A lone histidine sits on a helix next to an exposed strand at the binding site studied here. The target is SctL, a type III secretion protein from Bacillota (possibly just one domain of it), and the binder is a nanobody. Every structure and every effect on binding is a computational judgement from a predicted interface, not a measurement.

Target sequence: MPSLYKHVAVDTASKVNIPIAEVKTAPLQLNPGDDVLEMALQIRAEALFQEKWEAAQLELAMERGRLLAEVDAERERVRAVAEREGFEAGASRAQAEAQALMLQVQESYAVLEADRVRFIEGSRQQIVDLVVTTAEHFMHEQMQRVPELLLNMVARAIQELVSRRKVCIFVNPNRVETVSAYSYLLPGTADGNEVLIRPDPSLDLESFRVEDDSGAIVASLTEHMKIMRQVQADD

Starting nanobody: QVQLQESGGGLVQAGGSLRLSCAASGSITRMNPMGWYRQAPGKQREFVAISLLGLTKYAGSVKGRFTISRDNAKNTVYLQMNSLEPEDTAVYYCNVQLGLLGYWGQGTQVTVSA

Predicted starting complex, target first:
Amino acid sequence: MPSLYKHVAVDTASKVNIPIAEVKTAPLQLNPGDDVLEMALQIRAEALFQEKWEAAQLELAMERGRLLAEVDAERERVRAVAEREGFEAGASRAQAEAQALMLQVQESYAVLEADRVRFIEGSRQQIVDLVVTTAEHFMHEQMQRVPELLLNMVARAIQELVSRRKVCIFVNPNRVETVSAYSYLLPGTADGNEVLIRPDPSLDLESFRVEDDSGAIVASLTEHMKIMRQVQADD
Amino acid sequence: QVQLQESGGGLVQAGGSLRLSCAASGSITRMNPMGWYRQAPGKQREFVAISLLGLTKYAGSVKGRFTISRDNAKNTVYLQMNSLEPEDTAVYYCNVQLGLLGYWGQGTQVTVSA
Repeated sequence: MPSLYKHVAVDTASKVNIPIAEVKTAPLQLNPGDDVLEMALQIRAEALFQEKWEAAQLELAMERGRLLAEVDAERERVRAVAEREGFEAGASRAQAEAQALMLQVQESYAVLEADRVRFIEGSRQQIVDLVVTTAEHFMHEQMQRVPELLLNMVARAIQELVSRRKVCIFVNPNRVETVSAYSYLLPGTADGNEVLIRPDPSLDLESFRVEDDSGAIVASLTEHMKIMRQVQADD
Repeated sequence: QVQLQESGGGLVQAGGSLRLSCAASGSITRMNPMGWYRQAPGKQREFVAISLLGLTKYAGSVKGRFTISRDNAKNTVYLQMNSLEPEDTAVYYCNVQLGLLGYWGQGTQVTVSA
């Protein structure tokens, strides 16, 4: 005979977090004749209740499992997005820092190049200044010590002229007599070339200018200093 | 023997350009200053530009408009004159300094019409 008592076994090792109370069937109590029928009806009613309760618990467990899986999937999506965005932000920041550093290097190089150019120009100016100053002092000393140097320089200047057919020699008015007295020692006088000696009050005692058709040769410490000062002048 | 030959002068309208050349014969090195001077009628000769050892200097009135350059292989100095003005009208002289001896050419006329 089938037992009207239902075995209620709830697997307590279930992995479902929902508290599941074990359902127990109570014995049916029936009158002798009516008791058998009522007991059968009570057993059937408890069995139906137990069946529905177990079905409901299974449905809740399945829905809980599905929702937990959805939460875990969403956590993984959020984590993956955050990691990708963090990597991209870090890479972008590193690139911007590298670009900023490259610009700083370029700017530093431009400053150093400008300093190099300025140093080179300054060094050239100092060398020119030294050469000019030294030459001026030496020539001034020599012209004071050897007055006859003027005649030698005039003769040399005449030899440097291309056309010597008409040569005009300009000297300080106080030197005209000296140069005239020794004019026979000057080149070209023996060739019948015209040599004129003229005063020029703008020339100092140790200066001269020799002219012909093609140009002029000037020996003047004052004029030399004016020309060299052009090289020394600030821009 | 040093001889200077200026060329390139002429008549030009205001705002125009000219290039002067001065070829020097003889023993000229980059250690010898070469330069340009000018003299307007009734005025004293005035400095324009000079070159020595790659250093160039200009008069204030021509700075930015005139450029001196030098070809040491040809012993030639050039003056590029841009944005010419009527007051630039003058005879332009080339100069070379060999110690105290200054060599001057005959000059070349530059005339700038308004």

Numbering runs sequentially along each chain and follows no antibody scheme. Residues numbered up to 114 here are the nanobody's, and higher ones are the target's. Each mutant is made from, and compared with, the working design, meaning the best so far.

Q: The starting design has no reliable pose, so Leu101 in CDR3 has no known partners. Is Leu101 to Phe favourable or unfavourable?

A: Strongly favourable, by prediction, and it enters the working design. Phe101 packs against Arg156, Ala157 and Glu160 on a helix, and Ile217 and Ala219 on the strand. Its broad, nonpolar ring probably bridges the two and anchors the loop.

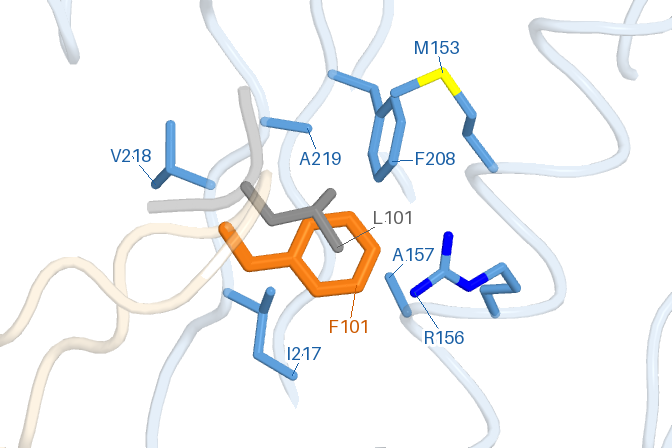
Leu101 to Phe near Ala157 and Ile217, with the old side chain gray, the new one orange and target residues blue. Throughout, dashed lines are the polar contacts of just the one model drawn; the description keeps to bonds found in a majority of the models.

Q: Leu52 in CDR2 rests on Val231, and Gly102 in CDR3 hydrogen-bonds to Val218, backbone to backbone. Should I worry about Leu52 to Ile with Gly102 to Asp?

A: Yes, binding is predicted to worsen. Both contacts survive, while Asp102 adds a hydrogen bond to His224 and packs on Ile227. Partly burying a charge may cost more than that bond repays, though Ile52 could also be responsible.

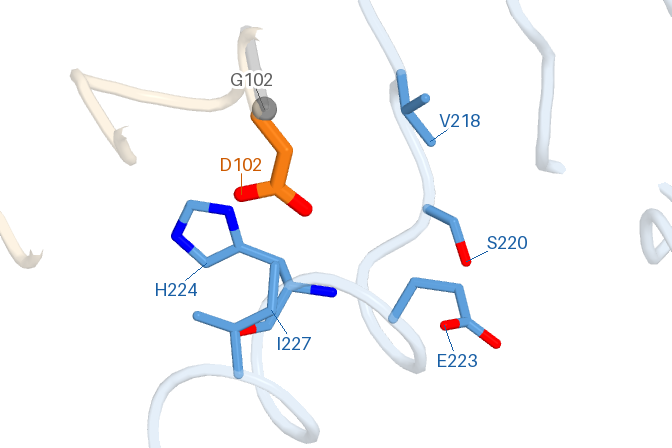
Gly102 to Asp beside Val218, His224 and Ile227.

Q: Phe101 spans helix and strand, and Gly102 pairs with Val218. Is binding better after Phe101 to Leu plus Gly102 to Arg?

A: No, it is predicted to be far worse, with no dependable pose. Returning to the starting leucine may be enough to explain this, leaving arginine's effect unknown.

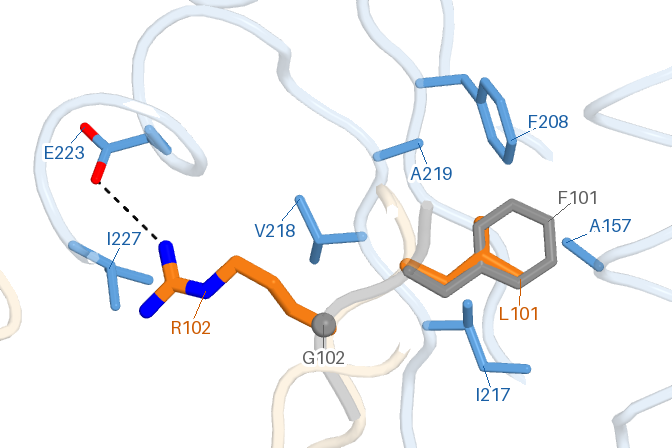
Phe101 to Leu and Gly102 to Arg near Ile217, Val218 and Ala219.

Q: At those same helix and strand contacts, does Phe101 to Thr with Gly102 to Asp weaken binding?

A: Yes, sharply in the model, and the pose becomes uncertain. Asp102 has already appeared in a docked mutant, so suspicion falls on threonine, which is much smaller than the ring.

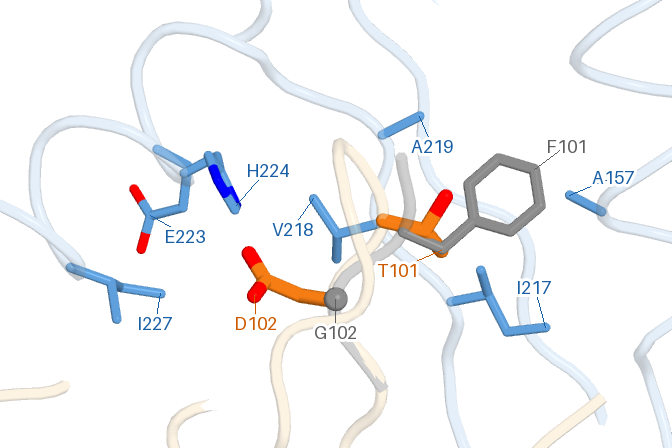
Phe101 to Thr and Gly102 to Asp, laid onto the earlier design's pose near Ile217 and Val218.

Q: Lys57 in CDR2 touches Val231 and hydrogen-bonds to the Ala233 backbone, while Gly102 holds Val218. How does Lys57 to Ala with Gly102 to Ile stack up?

A: Roughly level in predicted binding, so the working design stays. Ala57 loses its hydrogen bond but touches Val231 and Asp234. Ile102 keeps the backbone pairing and packs on Glu223, His224 and Ile227. There is evidently room at 102, although gains and losses may cancel.

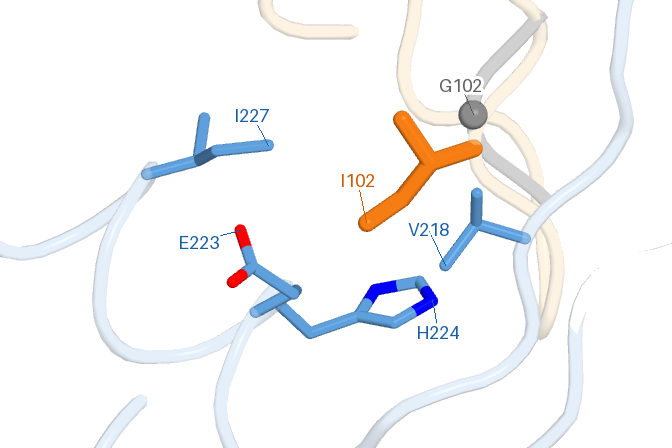
Gly102 to Ile beside Val218, Glu223, His224 and Ile227.

Q: Pro33 in CDR1 packs on Met228, and Asn95 in CDR3 grazes Ile227. Is Pro33 to Gly with Asn95 to Lys favourable?

A: It is predicted to be very unfavourable, and no clear pose emerges. Glycine may loosen CDR1, or lysine may bring a long, charged chain too near nonpolar Ile227.

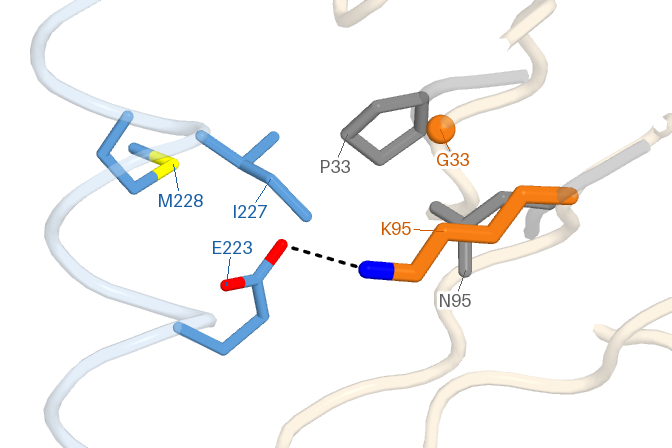
Pro33 to Gly and Asn95 to Lys near Glu223, Ile227 and Met228.

Q: With Asn95 skimming Ile227 and Phe101 lying against Ala157 and Ile217, is Asn95 to Arg plus Phe101 to Met cause for concern?

A: Yes, predicted binding falls steeply, and the nanobody has no settled placement. Flexible methionine may be a poor substitute for a flat ring, and arginine may crowd position 95.

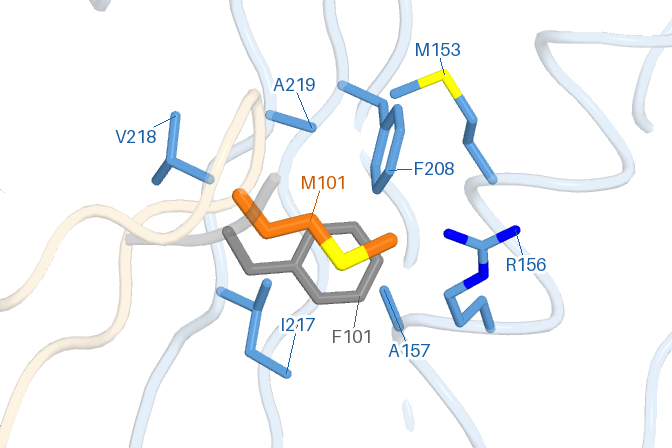
Phe101 to Met near Arg156, Ala157, Ile217 and Ala219.

Q: Lys57 bonds to the Ala233 backbone, and Phe101 covers Ala157 and Ile217. Is binding better after Lys57 to Ser with Phe101 to Asp?

A: No, it is computed to be much worse, without a trustworthy pose. A carboxylate on this largely nonpolar patch, near Glu160, is the likelier problem, but the edits are not separated.

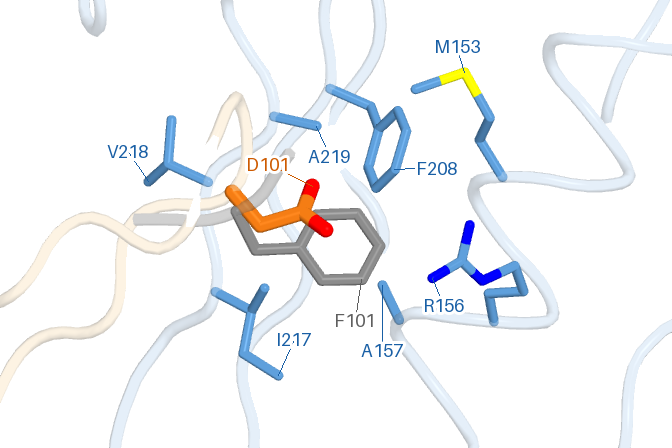
Phe101 to Asp, laid onto the earlier design's pose near Ala157, Ile217 and Ala219.

Q: Leu52 touches Val231, while Gln97 in CDR3 hydrogen-bonds to His224 and packs on Ile227. Does Leu52 to Ile with Gln97 to Ser weaken binding?

A: Yes, the predicted loss is large. Ile52 keeps Val231 and adds Met228, but Ser97 only brushes His224 and Ile227. Serine seems too short to make the hydrogen bond, though Ile52 may share the blame.

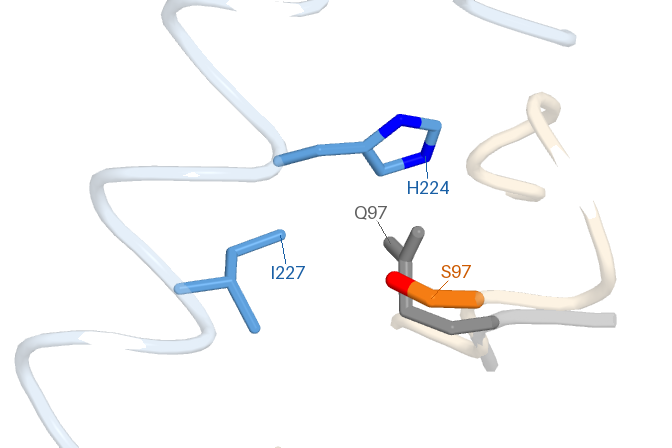
Gln97 to Ser beside His224 and Ile227.

Q: How does Gln97 to Asn alone, at that His224 hydrogen bond, compare with the working design?

A: It falls behind in predicted binding. Asn97 packs on His224 and Ile227, but the bond is gone. The same amide on a chain one carbon shorter fails to make it, suggesting that reach matters.

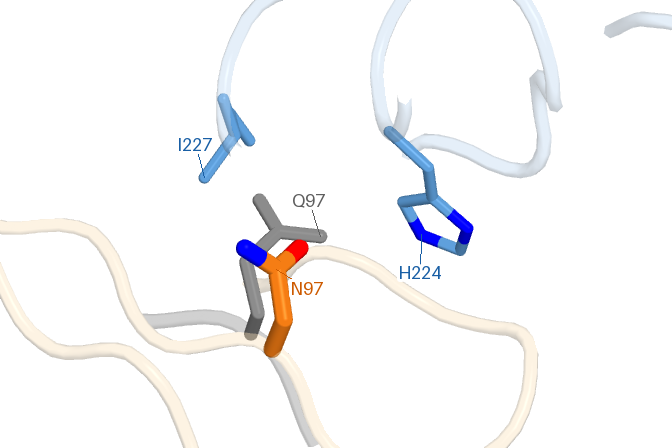
Gln97 to Asn beside His224 and Ile227.

Q: Lys57 and Gln97 hydrogen-bond to Ala233 and His224, respectively. Is Lys57 to Phe with Gln97 to Tyr favourable or unfavourable?

A: Highly unfavourable in the prediction, which finds no convincing pose. Either rigid ring could crowd the interface or displace a polar contact.

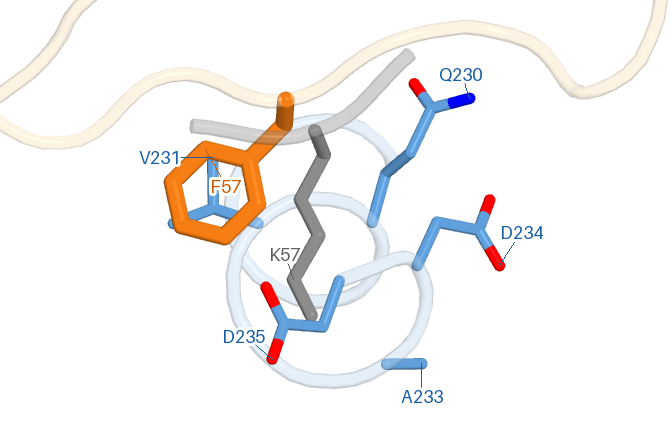
Lys57 to Phe near Gln230, Val231 and Ala233.

Q: In CDR2, Ile50 packs on Val231, and Tyr58 makes only glancing contact with Asp235. Might Ile50 to Gly with Tyr58 to His wreck binding?

A: No, binding is predicted to improve, and both edits join the working design. His58 hydrogen-bonds to Asp235 through both side chain and backbone. Gly50 scarcely meets Val231, and Lys57 loses its bond to Ala233. Histidine may suit the acidic chain end, or glycine may let the loop settle.

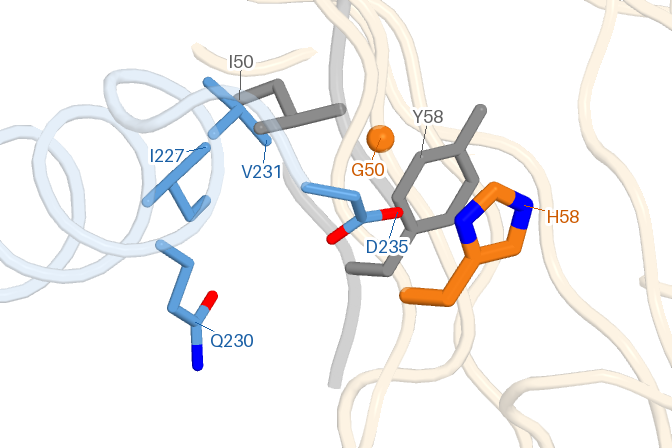
Ile50 to Gly and Tyr58 to His near Val231 and Asp235.

Q: Phe101 contacts Arg156, Ala157 and Glu160 as well as the strand. Is binding better after Phe101 to Tyr?

A: No, it is predicted to be worse. Tyr101 keeps Ile217 and Ala219 and hydrogen-bonds to the Met153 backbone, but loses the earlier helix packing. Accommodating the hydroxyl probably shifts the ring.

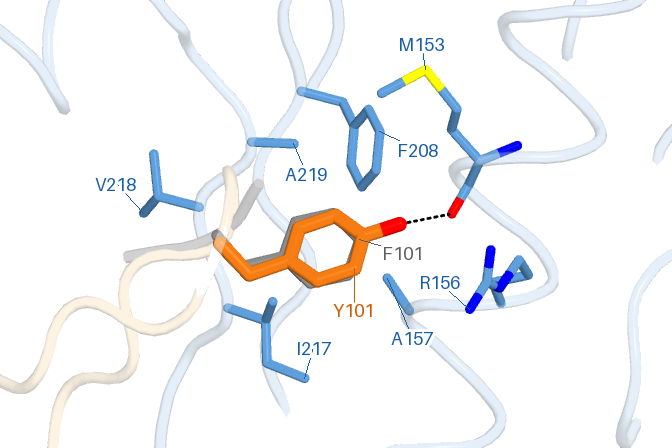
Phe101 to Tyr near Met153, Ala157, Ile217 and Ala219.

Q: Does Phe101 to Leu, on its own at this junction of helix and strand, weaken binding?

A: Yes, greatly, according to the model. Leu101 still touches Ile217 and Ala219 but no longer Arg156, Ala157 or Glu160, and a new backbone bond from Gly99 to His224 does not compensate. Being nonpolar seems insufficient without the ring's size and shape.

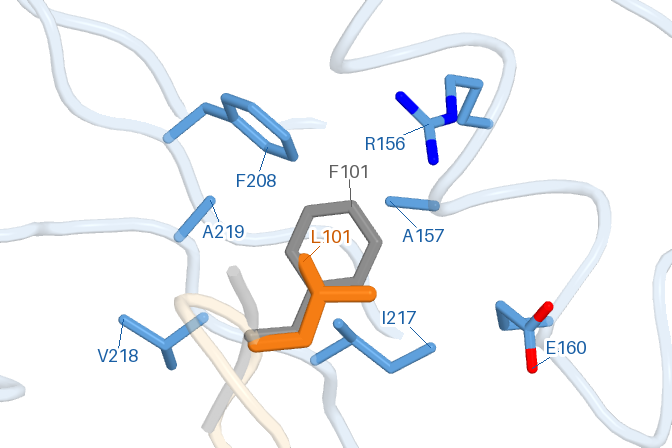
Phe101 to Leu near Arg156, Ala157, Glu160 and Ile217.

Q: Phe101 packs on Ala157 and Ile217, and Gly102 pairs with Val218. How does Phe101 to Leu with Gly102 to Phe stack up?

A: Far behind in predicted binding, with no secure pose. Neighbouring side chains in a strand point opposite ways, so a ring at 102 probably cannot replace one at 101.

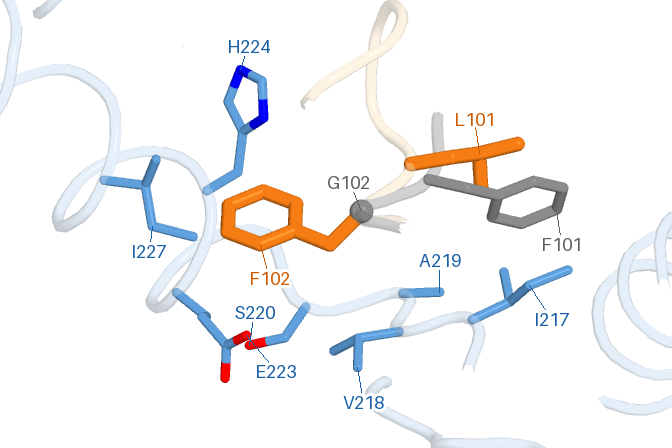
Phe101 to Leu and Gly102 to Phe, laid onto the earlier design's pose near Ile217, Val218 and His224.

Q: In CDR2, Leu53 has no lasting target contact, and Lys57 now just packs on Val231. Is Leu53 to Ala with Lys57 to Ser favourable?

A: Favourable, the prediction says, and both edits are carried forward. Ser57 keeps Val231 and hydrogen-bonds to the backbones of Gln230 and Ala233. Elsewhere, Tyr103 gains packing on Glu160, and Gln106 pairs backbones with Ser214. A short hydroxyl side chain plausibly suits the helix end, though Ala53, still out of contact, could help indirectly.

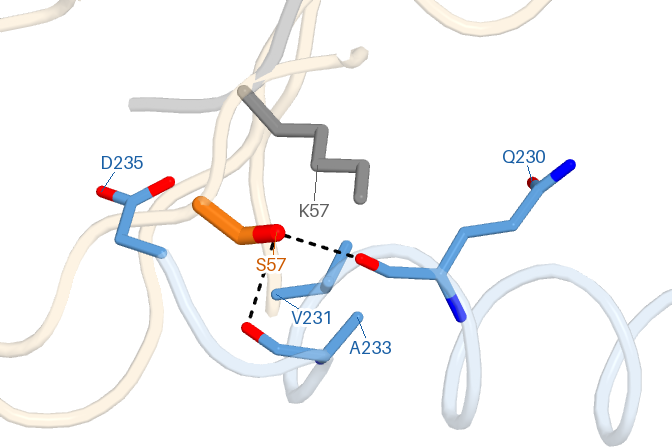
Lys57 to Ser near Gln230, Val231 and Ala233.

Q: Asn95 only grazes Ile227. Should I worry about Asn95 to Val?

A: Yes, binding is predicted to worsen greatly. Val95 grazes Ile227 too, so its own contact explains little. Some new contacts form elsewhere, but Pro33 leaves Met228, Phe47 leaves Val231, and Tyr37 loses its hydrogen bond to Gln230. Asn95 may therefore help position the surrounding binding face.

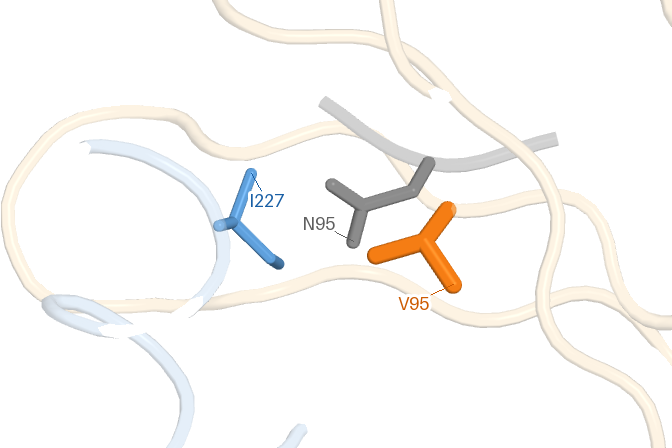
Asn95 to Val beside Ile227.

The best design overall carries Ile50 to Gly, Leu53 to Ala, Lys57 to Ser, Tyr58 to His and Leu101 to Phe. It is predicted to bind far better than the start, with a confidently modelled interface.

Final nanobody: QVQLQESGGGLVQAGGSLRLSCAASGSITRMNPMGWYRQAPGKQREFVAGSLAGLTSHAGSVKGRFTISRDNAKNTVYLQMNSLEPEDTAVYYCNVQLGLFGYWGQGTQVTVSA

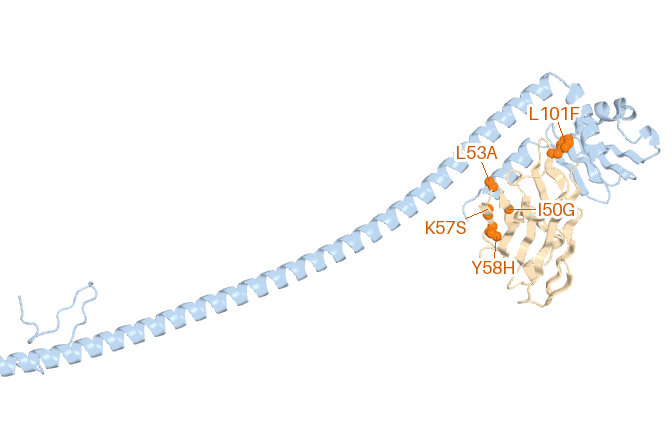
The final complex, with the target pale blue, the binder pale orange and side chains that differ from the start as orange spheres.

Against this target, the predictions favor, above all, phenylalanine at 101, set between the Ala157 helix and Phe208, Ile217 and Ala219. Backbone bonds from Gly102, Trp104 and Gln106 fasten the nanobody along the target's strand. Position 97 wants glutamine's reach to His224, and 95 is best left as asparagine. Pro33, Phe47 and Leu52 supply nonpolar packing around Val231. Near the target's C-terminus, the predictions favor polar Ser57 and His58, each gained alongside a smaller residue at 53 or 50. Avoid smaller or more polar side chains at 101, shorter ones at 97, and assuming that an added hydrogen bond makes up for lost packing.